# A nanobody on the helices of RaiA

Our target is the bacterial ribosome-associated translation inhibitor RaiA: MNIKLTARHFKARPDLQQFAADAVHSLRHVYDGILGADIVLEDETKMGVDKTAEISLFVNKDRLVAKERTDEFKKSIVGCVDKLERMLVKYKQKRHENRHHQKTEPQTGTIY

Our starting nanobody is: EVQLVESGGGLVQAGGSLRLSCVASGITGGLNFMAWYRQPPGNERDWVATIGSVSISYADSVKGRFTVSRDNAKNTLYLQMNSLEPEDTATYYCWDLRRQIWGQGTLVTVSS

A model of the two together, with the target as the first chain:
Amino acid sequence: MNIKLTARHFKARPDLQQFAADAVHSLRHVYDGILGADIVLEDETKMGVDKTAEISLFVNKDRLVAKERTDEFKKSIVGCVDKLERMLVKYKQKRHENRHHQKTEPQTGTIY
Amino acid sequence: EVQLVESGGGLVQAGGSLRLSCVASGITGGLNFMAWYRQPPGNERDWVATIGSVSISYADSVKGRFTVSRDNAKNTLYLQMNSLEPEDTATYYCWDLRRQIWGQGTLVTVSS
């Protein structure tokens, strides 16, 4: 899985970059169809609670995005991963239902 | 300050069962996204199972034989291993995503 990290308004130290990458890599065990990820970290010191993480996962024909803003980047990253786990489970279920539904759907196109 | 300690490893005959425990100490906020890995003798560390807040996943080689579970009241992660095979011989490690720490490992030896 290819991971791209961008830090805005600060320089991310290597240990923070590795933490973010490892956290996102763990999501491949929730769903093995993740094609890549973008991690955006932003420091908005003016706001007080100001360490933002936005993580995008690229899947087939879709993009799953989570955003968290807390007082620590590591907390914000973990919050994003928690949200993305839930989104990936729903994405897997929707993809399974669509494939199963398409195989067995009557020709009349009934709407539920 | 935060430590993971695995236990329950040992020598078992093929077809047997073992239950591994991973006790977390010094943790506030409970266990969340956790994983089991194993390192066969002379090989790299391999993923075995992951348990998140809403998902559980297994490596294909252990599906149907291994069950991961978590008891947050005891800060303990479990791995129930049934129908053990000699190929399951390894040192088993637990991993915590939130703190990104490893346990020391517990050795499982499966004899034929």
């Amino acid at each position: 899985m290819n991971i791209k990290l961008t830090a805005r308004h600060f320089k991310a130290r290597p240990d923070l970059q590795q933490f973010a990458a490892d956290a996102v890599h763990s999501l491949r065990h929730v769903y093995d169809g993740i094609l890549g990820a973008d991690i955006v970290l932003e420091d908005e010191t003016k706001m007080g609670v100001d360490k933002t993480a936005e993580i995008s996962l690229f899947v087939n024909k879709d993009r799953l995005v989570a955003k968290e803003r807390t007082d620590e980047f590591k907390k914000s990253i973990v919050g994003c991963v928690d949200k993305l786990e839930r989104m990936l489970v729903k994405y897997k279920q929707k993809r399974h239902e669509n494939r199963h539904h398409q195989k067995t759907e009557p020709q009349t196109g009934t709407i539920y | 300050e935060v430590q993971l300690v695995e236990s329950g490893g040992g020598l078992v005959q093929a077809g047997g069962s073992l239950r591994l425990s991973c006790v977390a100490s010094g943790i506030t906020g409970g266990l969340n996204f956790m994983a089991w890995y194993r390192q066969p003798p002379g090989n790299e560390r391999d993923w075995v199972a992951t348990i998140g807040s809403v998902s559980i996943s297994y490596a294909d080689s252990v599906k149907g034989r291994f069950t991961v579970s978590r008891d947050n009241a005891k800060n303990t992660l479990y791995l129930q291993m049934n129908s053990l095979e000699p190929e399951d011989t390894a040192t088993y490690y637990c991993w915590d995503l939130r703190r990104q720490i490893w346990g020391q490992g517990t050795l499982v030896t499966v004899s034929s």

The site is a helical face of RaiA, where greasy residues such as F19, V30, V78 and V81 lie among polar ones such as H29, D82 and E85. At the outset, the binder's CDR2 hydrogen-bonds to the target's E85 and H29, while F33 in CDR1 rests on S26, V30 and E85. CDR3 reaches from the target's F19 across V78 and V81 to D82.

Every structure we will discuss is computed, and every verdict on binding comes from a prediction about the interface, with nothing measured. Residues are numbered sequentially along each chain, without an antibody numbering scheme.

## The loops over V78, V81 and E85

We begin with S53->V + L97->V, and predicted affinity falls sharply. The binder's S53 hydrogen-bonds to the target's E85, and L97 covers the target's V78 and V81. Valine has no hydroxyl for the first job and less reach for the second. The variant has no reliable placement on RaiA, and either substitution could be responsible.

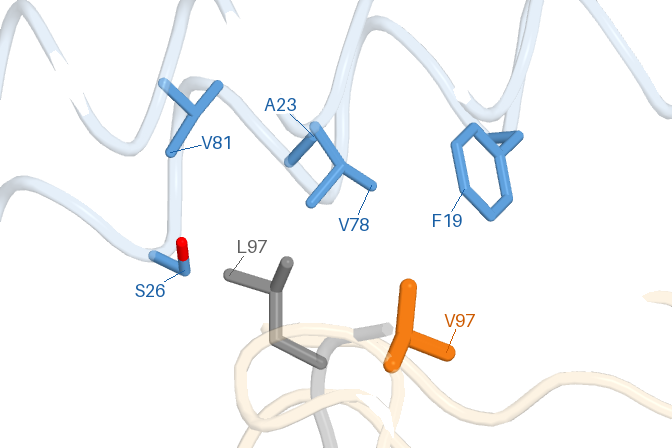
L97->V near the target's V78 and V81, with the old side chain gray, the new one orange and target residues blue. Each close-up shows one of several predicted models, with close polar atoms joined by dashes; a bond that most other predictions lack is treated as absent in the text.

Back on the starting design, we try L97->F alone. Predicted binding is much weaker. Phenylalanine is as hydrophobic as the leucine that sits on the target's valines, yet the model can no longer settle on a complex. The likely lesson is that shape matters here as well as greasiness.

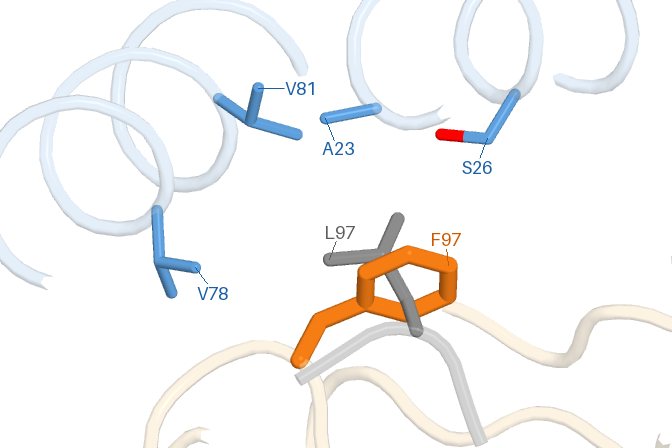
L97->F among the target's A23, S26, V78 and V81.

The next step is N32->G + F33->I, in CDR1, and predicted affinity rises. The binder's N32 only grazes the target's D82, and glycine keeps no steady contact. Isoleucine at 33 holds on to the target's E85 but gives up S26 and V30. Meanwhile, the binder's T50 comes to rest on H29, and L97 on A23. A slimmer CDR1 may let its neighbors sit closer, though we cannot divide the credit. This pair becomes the best design so far.

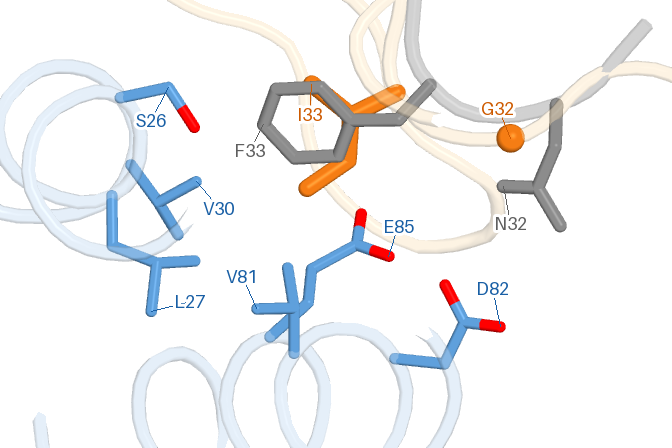
N32->G + F33->I, with the target's S26, V30, D82 and E85.

## From F19 to the rim at H29

Now Q100->D, in CDR3, which is predicted to weaken binding. The glutamine lies against the target's F19 and hydrogen-bonds to its backbone. Aspartate keeps the packing and trades that bond for a salt bridge with the target's K74. But the whole binder shifts. Its W47 moves from H29 to H25, S55 gains hydrogen bonds to H29, I33 leaves E85, and V54 loses its backbone bond to E85. The new charge pair apparently fails to cover these losses, so we keep Q100.

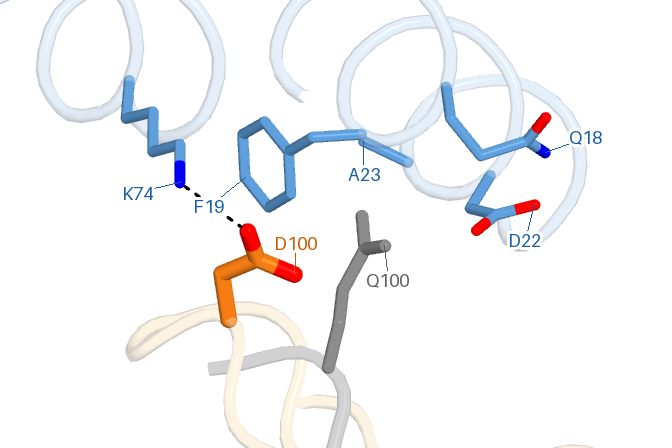
Q100->D with the target's F19, D22 and K74.

With T50->M + R98->I, predicted affinity drops a long way, and no trustworthy complex emerges. Methionine puts a longer chain where the binder's T50 meets the target's H29. Isoleucine might still pack on the target's V78, as R98 does, but it cannot replace the salt bridge to D82. Losing that charge is a plausible cause, though it is not tested alone.

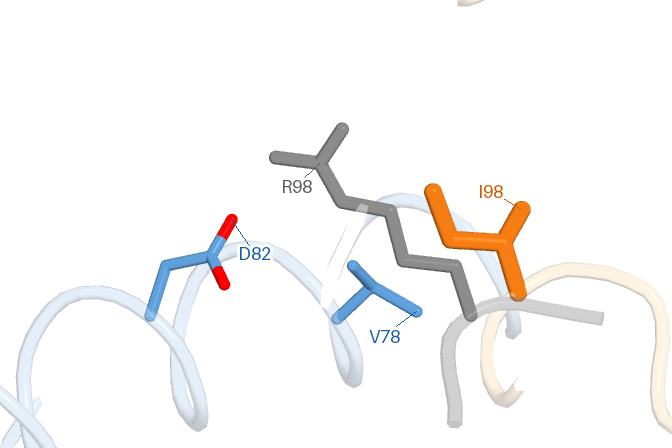
R98->I beside the target's V78 and D82.

I33->Y + S57->L is also predicted to weaken binding greatly. Tyrosine brings a large ring to the spot where the binder's I33 touches the target's E85, and leucine removes the hydroxyl of S57, which bonds to the backbone of the target's H29. The docking becomes uncertain, so crowding and a lost hydrogen bond both remain candidates.

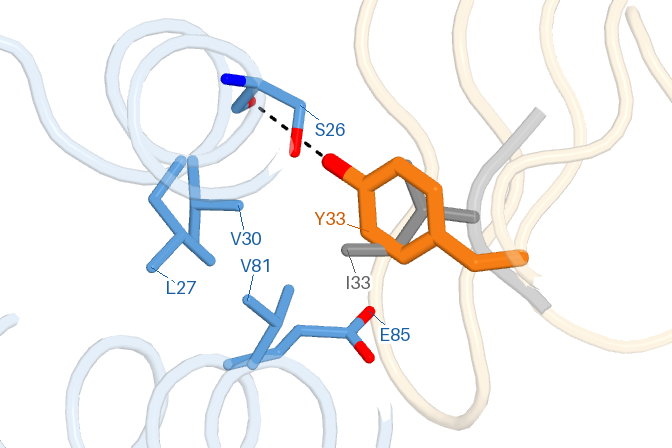
I33->Y near the target's S26, V30 and E85.

What about S57->N + L97->I? Predicted binding is far weaker, and here we have a pose to inspect. Asparagine gives up the bond to the target's H29 backbone, instead touching V30 and hydrogen-bonding to K92. Isoleucine keeps only the target's S26, where leucine also reaches A23 and V81. The binder's T50 comes off H29 as well, and W95 comes off S26. Two conservative-looking substitutions seem to loosen the middle of the interface.

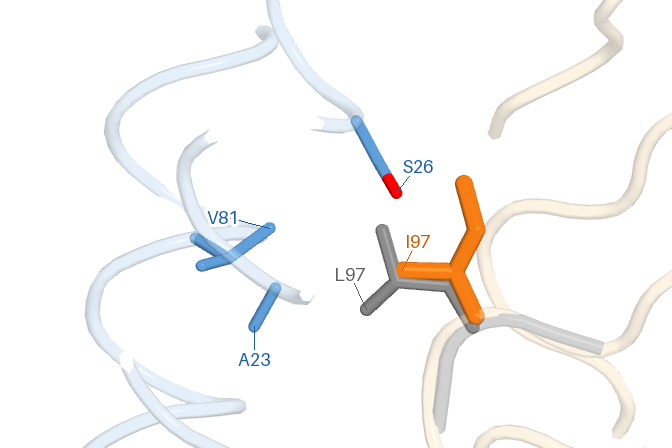
L97->I against the target's A23, S26 and V81.

The step I33->F + L97->F brings another steep fall in predicted affinity. Rings replace the aliphatic chains that touch the target's E85 and its A23, S26 and V81, and the binder finds no dependable position. Since F97 alone did the same to the starting design, it is the natural suspect.

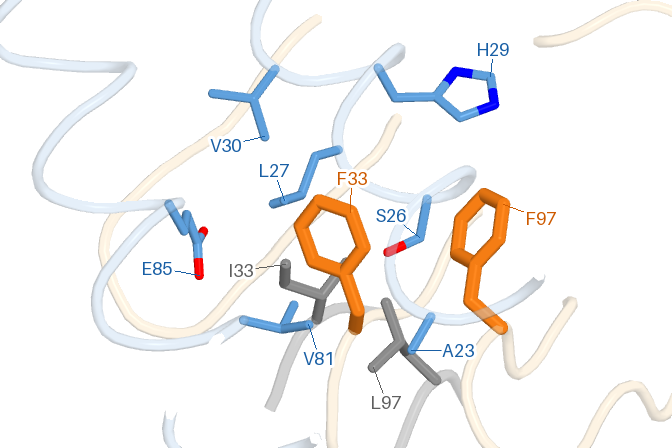
I33->F + L97->F, with the target's A23, S26, V30, V81 and E85.

Next comes T50->Y by itself, and predicted binding is much weaker. Tyrosine keeps threonine's contact with the target's H29 and adds V30. The binder's L97 picks up V78, while S55 stops packing on E85. These contacts do not explain so large a loss, which reminds us that touching more of the target need not mean fitting it better.

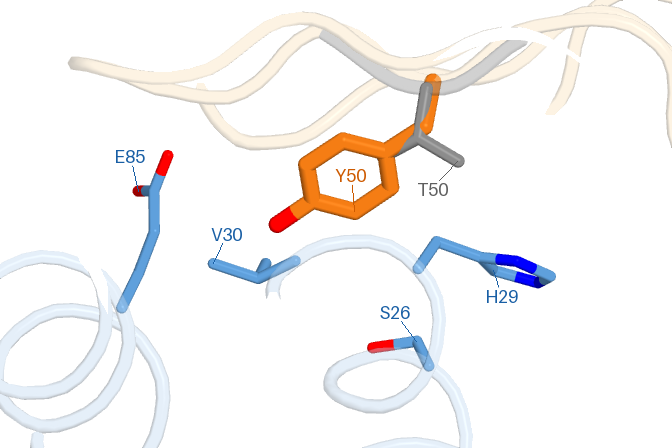
T50->Y near the target's H29, V30 and E85.

## Position 100 and the CDR2 loop

We are still building on the CDR1 pair. Q100->M is predicted to weaken binding severely, leaving no convincing pose. Methionine is about as long as glutamine and could lie against the target's F19, but it lacks the amide for bonding to that residue's backbone. I infer that hydrophobic packing alone is not enough at this position.

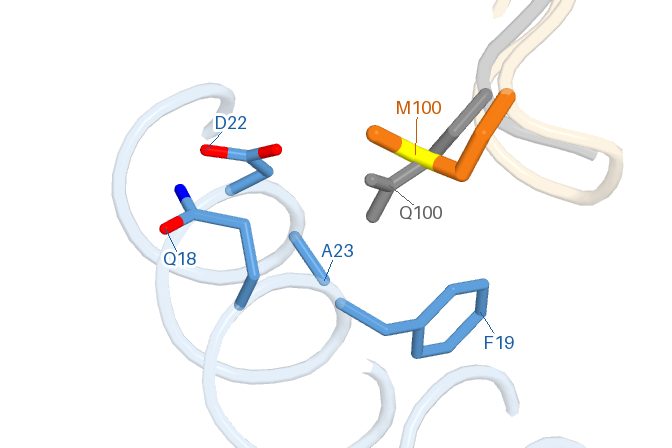
Q100->M beside the target's F19, D22 and A23.

For S55->G + Q100->K, predicted affinity again falls sharply. The binder's S55 packs on the target's E85 and bonds to it through both side chain and backbone, and glycine strips away the hydroxyl. Lysine replaces the amide at the target's F19 with a positive charge, not far from K74. With no reliable complex, this step cannot tell us which matters.

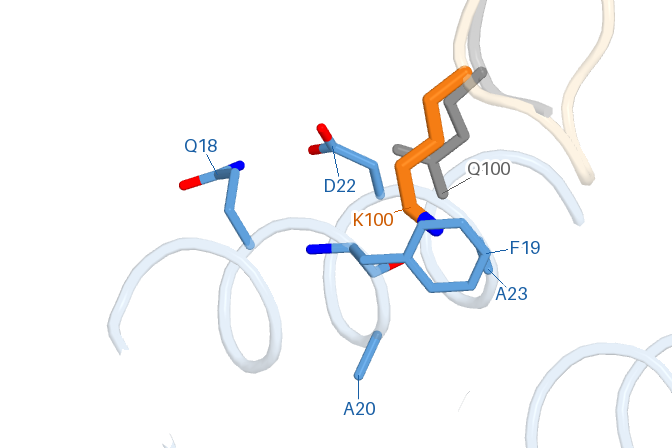
Q100->K near the target's F19 and D22, with the variant laid onto the earlier design's pose.

Then S53->K + Q100->W, for which predicted binding is far weaker. You might expect lysine to pair with the target's E85, and tryptophan to stack on F19. But each displaces a smaller residue that already hydrogen-bonds there, and the model cannot place the variant with any certainty.

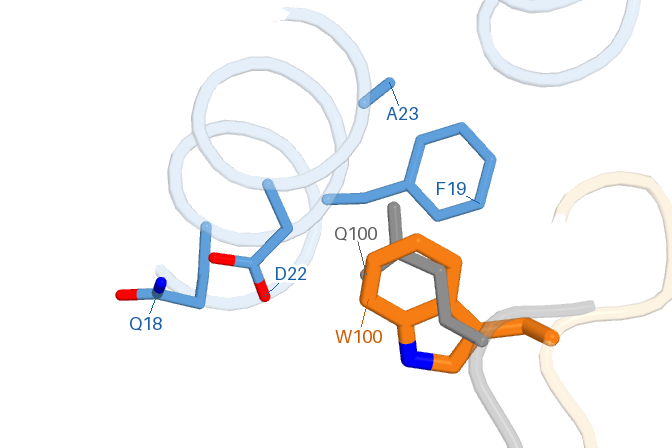
Q100->W with the target's Q18, F19, D22 and A23.

V54->A + L97->F gives a large drop in predicted affinity too. Alanine shortens the binder's V54, which spans the target's E85, R86 and V89, while phenylalanine again replaces the leucine over A23, S26 and V81. As with every F97 variant so far, the binding mode is unresolved, so we learn little about alanine itself.

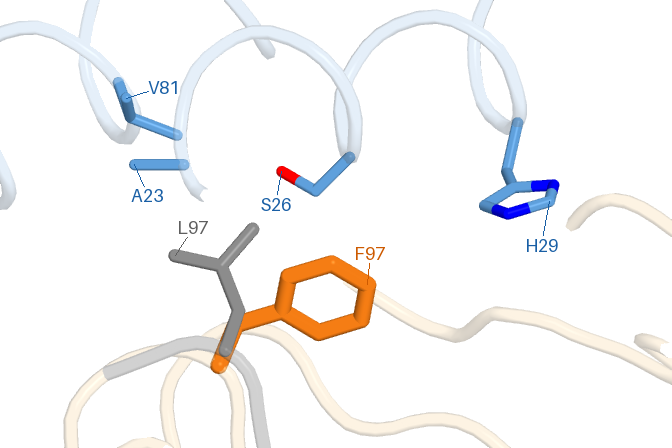
L97->F among the target's A23, S26, H29 and V81.

## CDR2 beside H29, CDR3 beside K74

Now we take S55->G alone, and it is predicted to strengthen binding. Serine's bonds to the target's E85 disappear, and glycine merely brushes H29. The binder settles into a new position. Its S53 loses a backbone bond to E85, I33 moves from E85 to H29, and W47 leaves H29. Framework residue Y37 now packs on the target's D22 and hydrogen-bonds to it.

Perhaps a more flexible loop, less tied to E85, lets the framework engage. The result also points to lysine as the trouble in the earlier S55->G + Q100->K pair. We carry G55 forward in the best design so far.

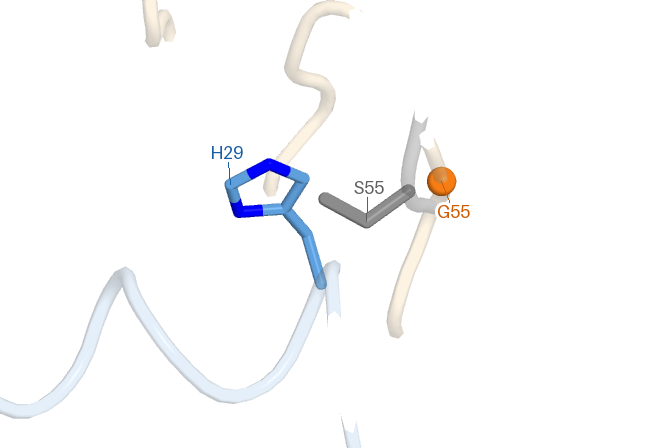
S55->G next to the target's H29, with the old binder laid onto the new pose.

With G55->S + Q100->N, predicted affinity falls steeply, and no clear pose remains. Serine returns beside the target's H29, and asparagine shortens the glutamine that now lies on F19 and K74. This variant is simply our CDR1 design with N100, and that design docked with Q100. So an amide is evidently not sufficient at 100, and reach may matter too.

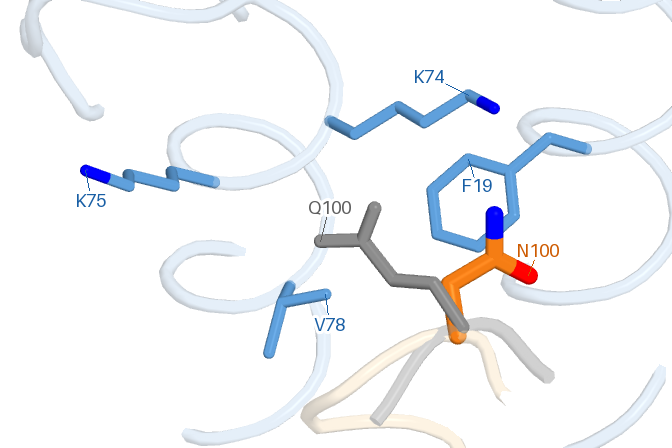
Q100->N near the target's F19, K74 and V78.

We keep G55 and try I56->K + Q100->D. Predicted binding is stronger. The binder's position 56 only skims the target's H29, as either isoleucine or lysine. Aspartate keeps the packing on the target's F19 and K74 and adds a salt bridge to K74. The binder's W95 gains F19, while L97 withdraws from F19, V78 and V81.

Recall that Q100->D lowered predicted affinity earlier, with the same salt bridge. Here position 100 already lies against K74, so the bridge may come at less cost. K56 arrives with it, though, and could share the credit. Both go into the best design so far.

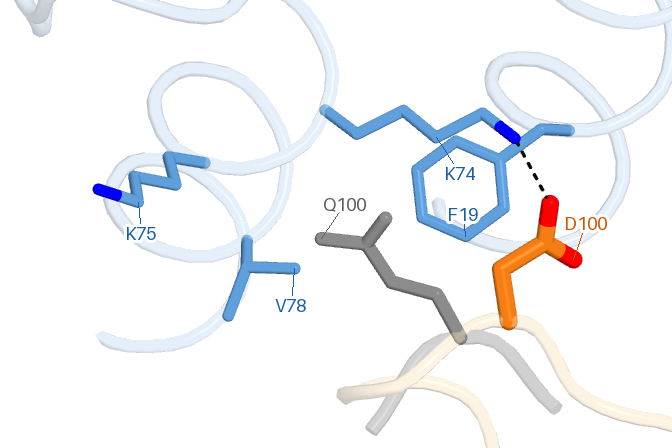
Q100->D with the target's F19, K74, K75 and V78.

G52->V + L97->Y is predicted to weaken binding greatly. Valine adds a branched side chain where the binder's G52 just skirts the target's H29, and tyrosine puts a ring where L97 rests on A23. Either could crowd the interface, but without a credible pose we cannot say, and we keep neither.

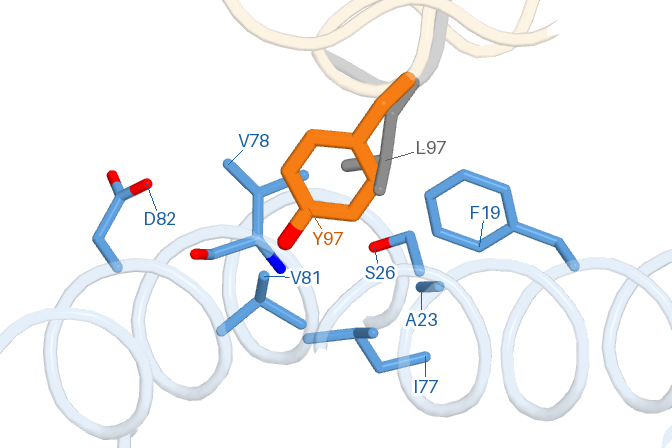
L97->Y among the target's F19, A23, V78 and V81, with the variant laid onto the earlier design's pose.

## What the RaiA helices want

The best design overall carries N32->G + F33->I + S55->G + I56->K + Q100->D. Its predicted binding is far stronger than that of the starting nanobody, and its interface is modelled with confidence.

Its sequence is: EVQLVESGGGLVQAGGSLRLSCVASGITGGLGIMAWYRQPPGNERDWVATIGSVGKSYADSVKGRFTVSRDNAKNTLYLQMNSLEPEDTATYYCWDLRRDIWGQGTLVTVSS

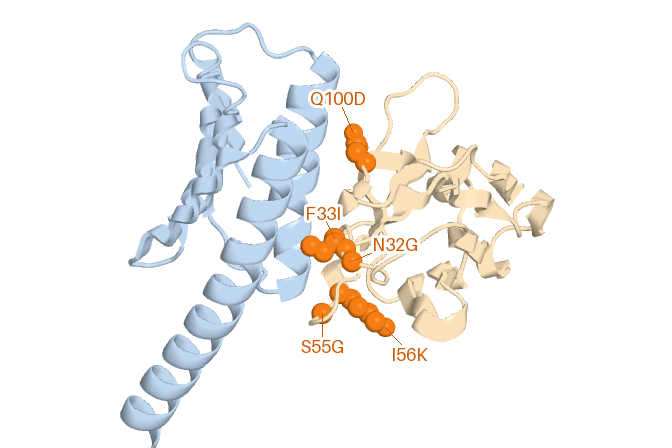
The final complex, with the target pale blue, the binder pale orange and the side chains that differ from the start shown as orange spheres.

The predictions favor a binder that meets both charges along one helix, with R98 paired to the target's D82 and D100 to its K74. Along the other helix they favor aromatic residues: W95 on the target's F19 and D22, Y37 hydrogen-bonded to D22, and W47 on H25. Modest side chains fill in the rest, with the binder's L97 on A23, T50 on S26, S57 on R28, I33 on H29, and V54 on V30 and V89. Glycine suits position 55, even at the price of hydrogen bonds to the target's E85.

As for what to avoid, the predictions argue most directly against phenylalanine at binder position 97, tyrosine at 50 and methionine at 100. Every replacement of L97 comes with a large predicted loss, as do lysine, tryptophan and asparagine at 100, though mostly alongside another substitution. Even aspartate at 100 is favored only in the company of G55 and K56, so judge each charge pair within the pose that has to hold it.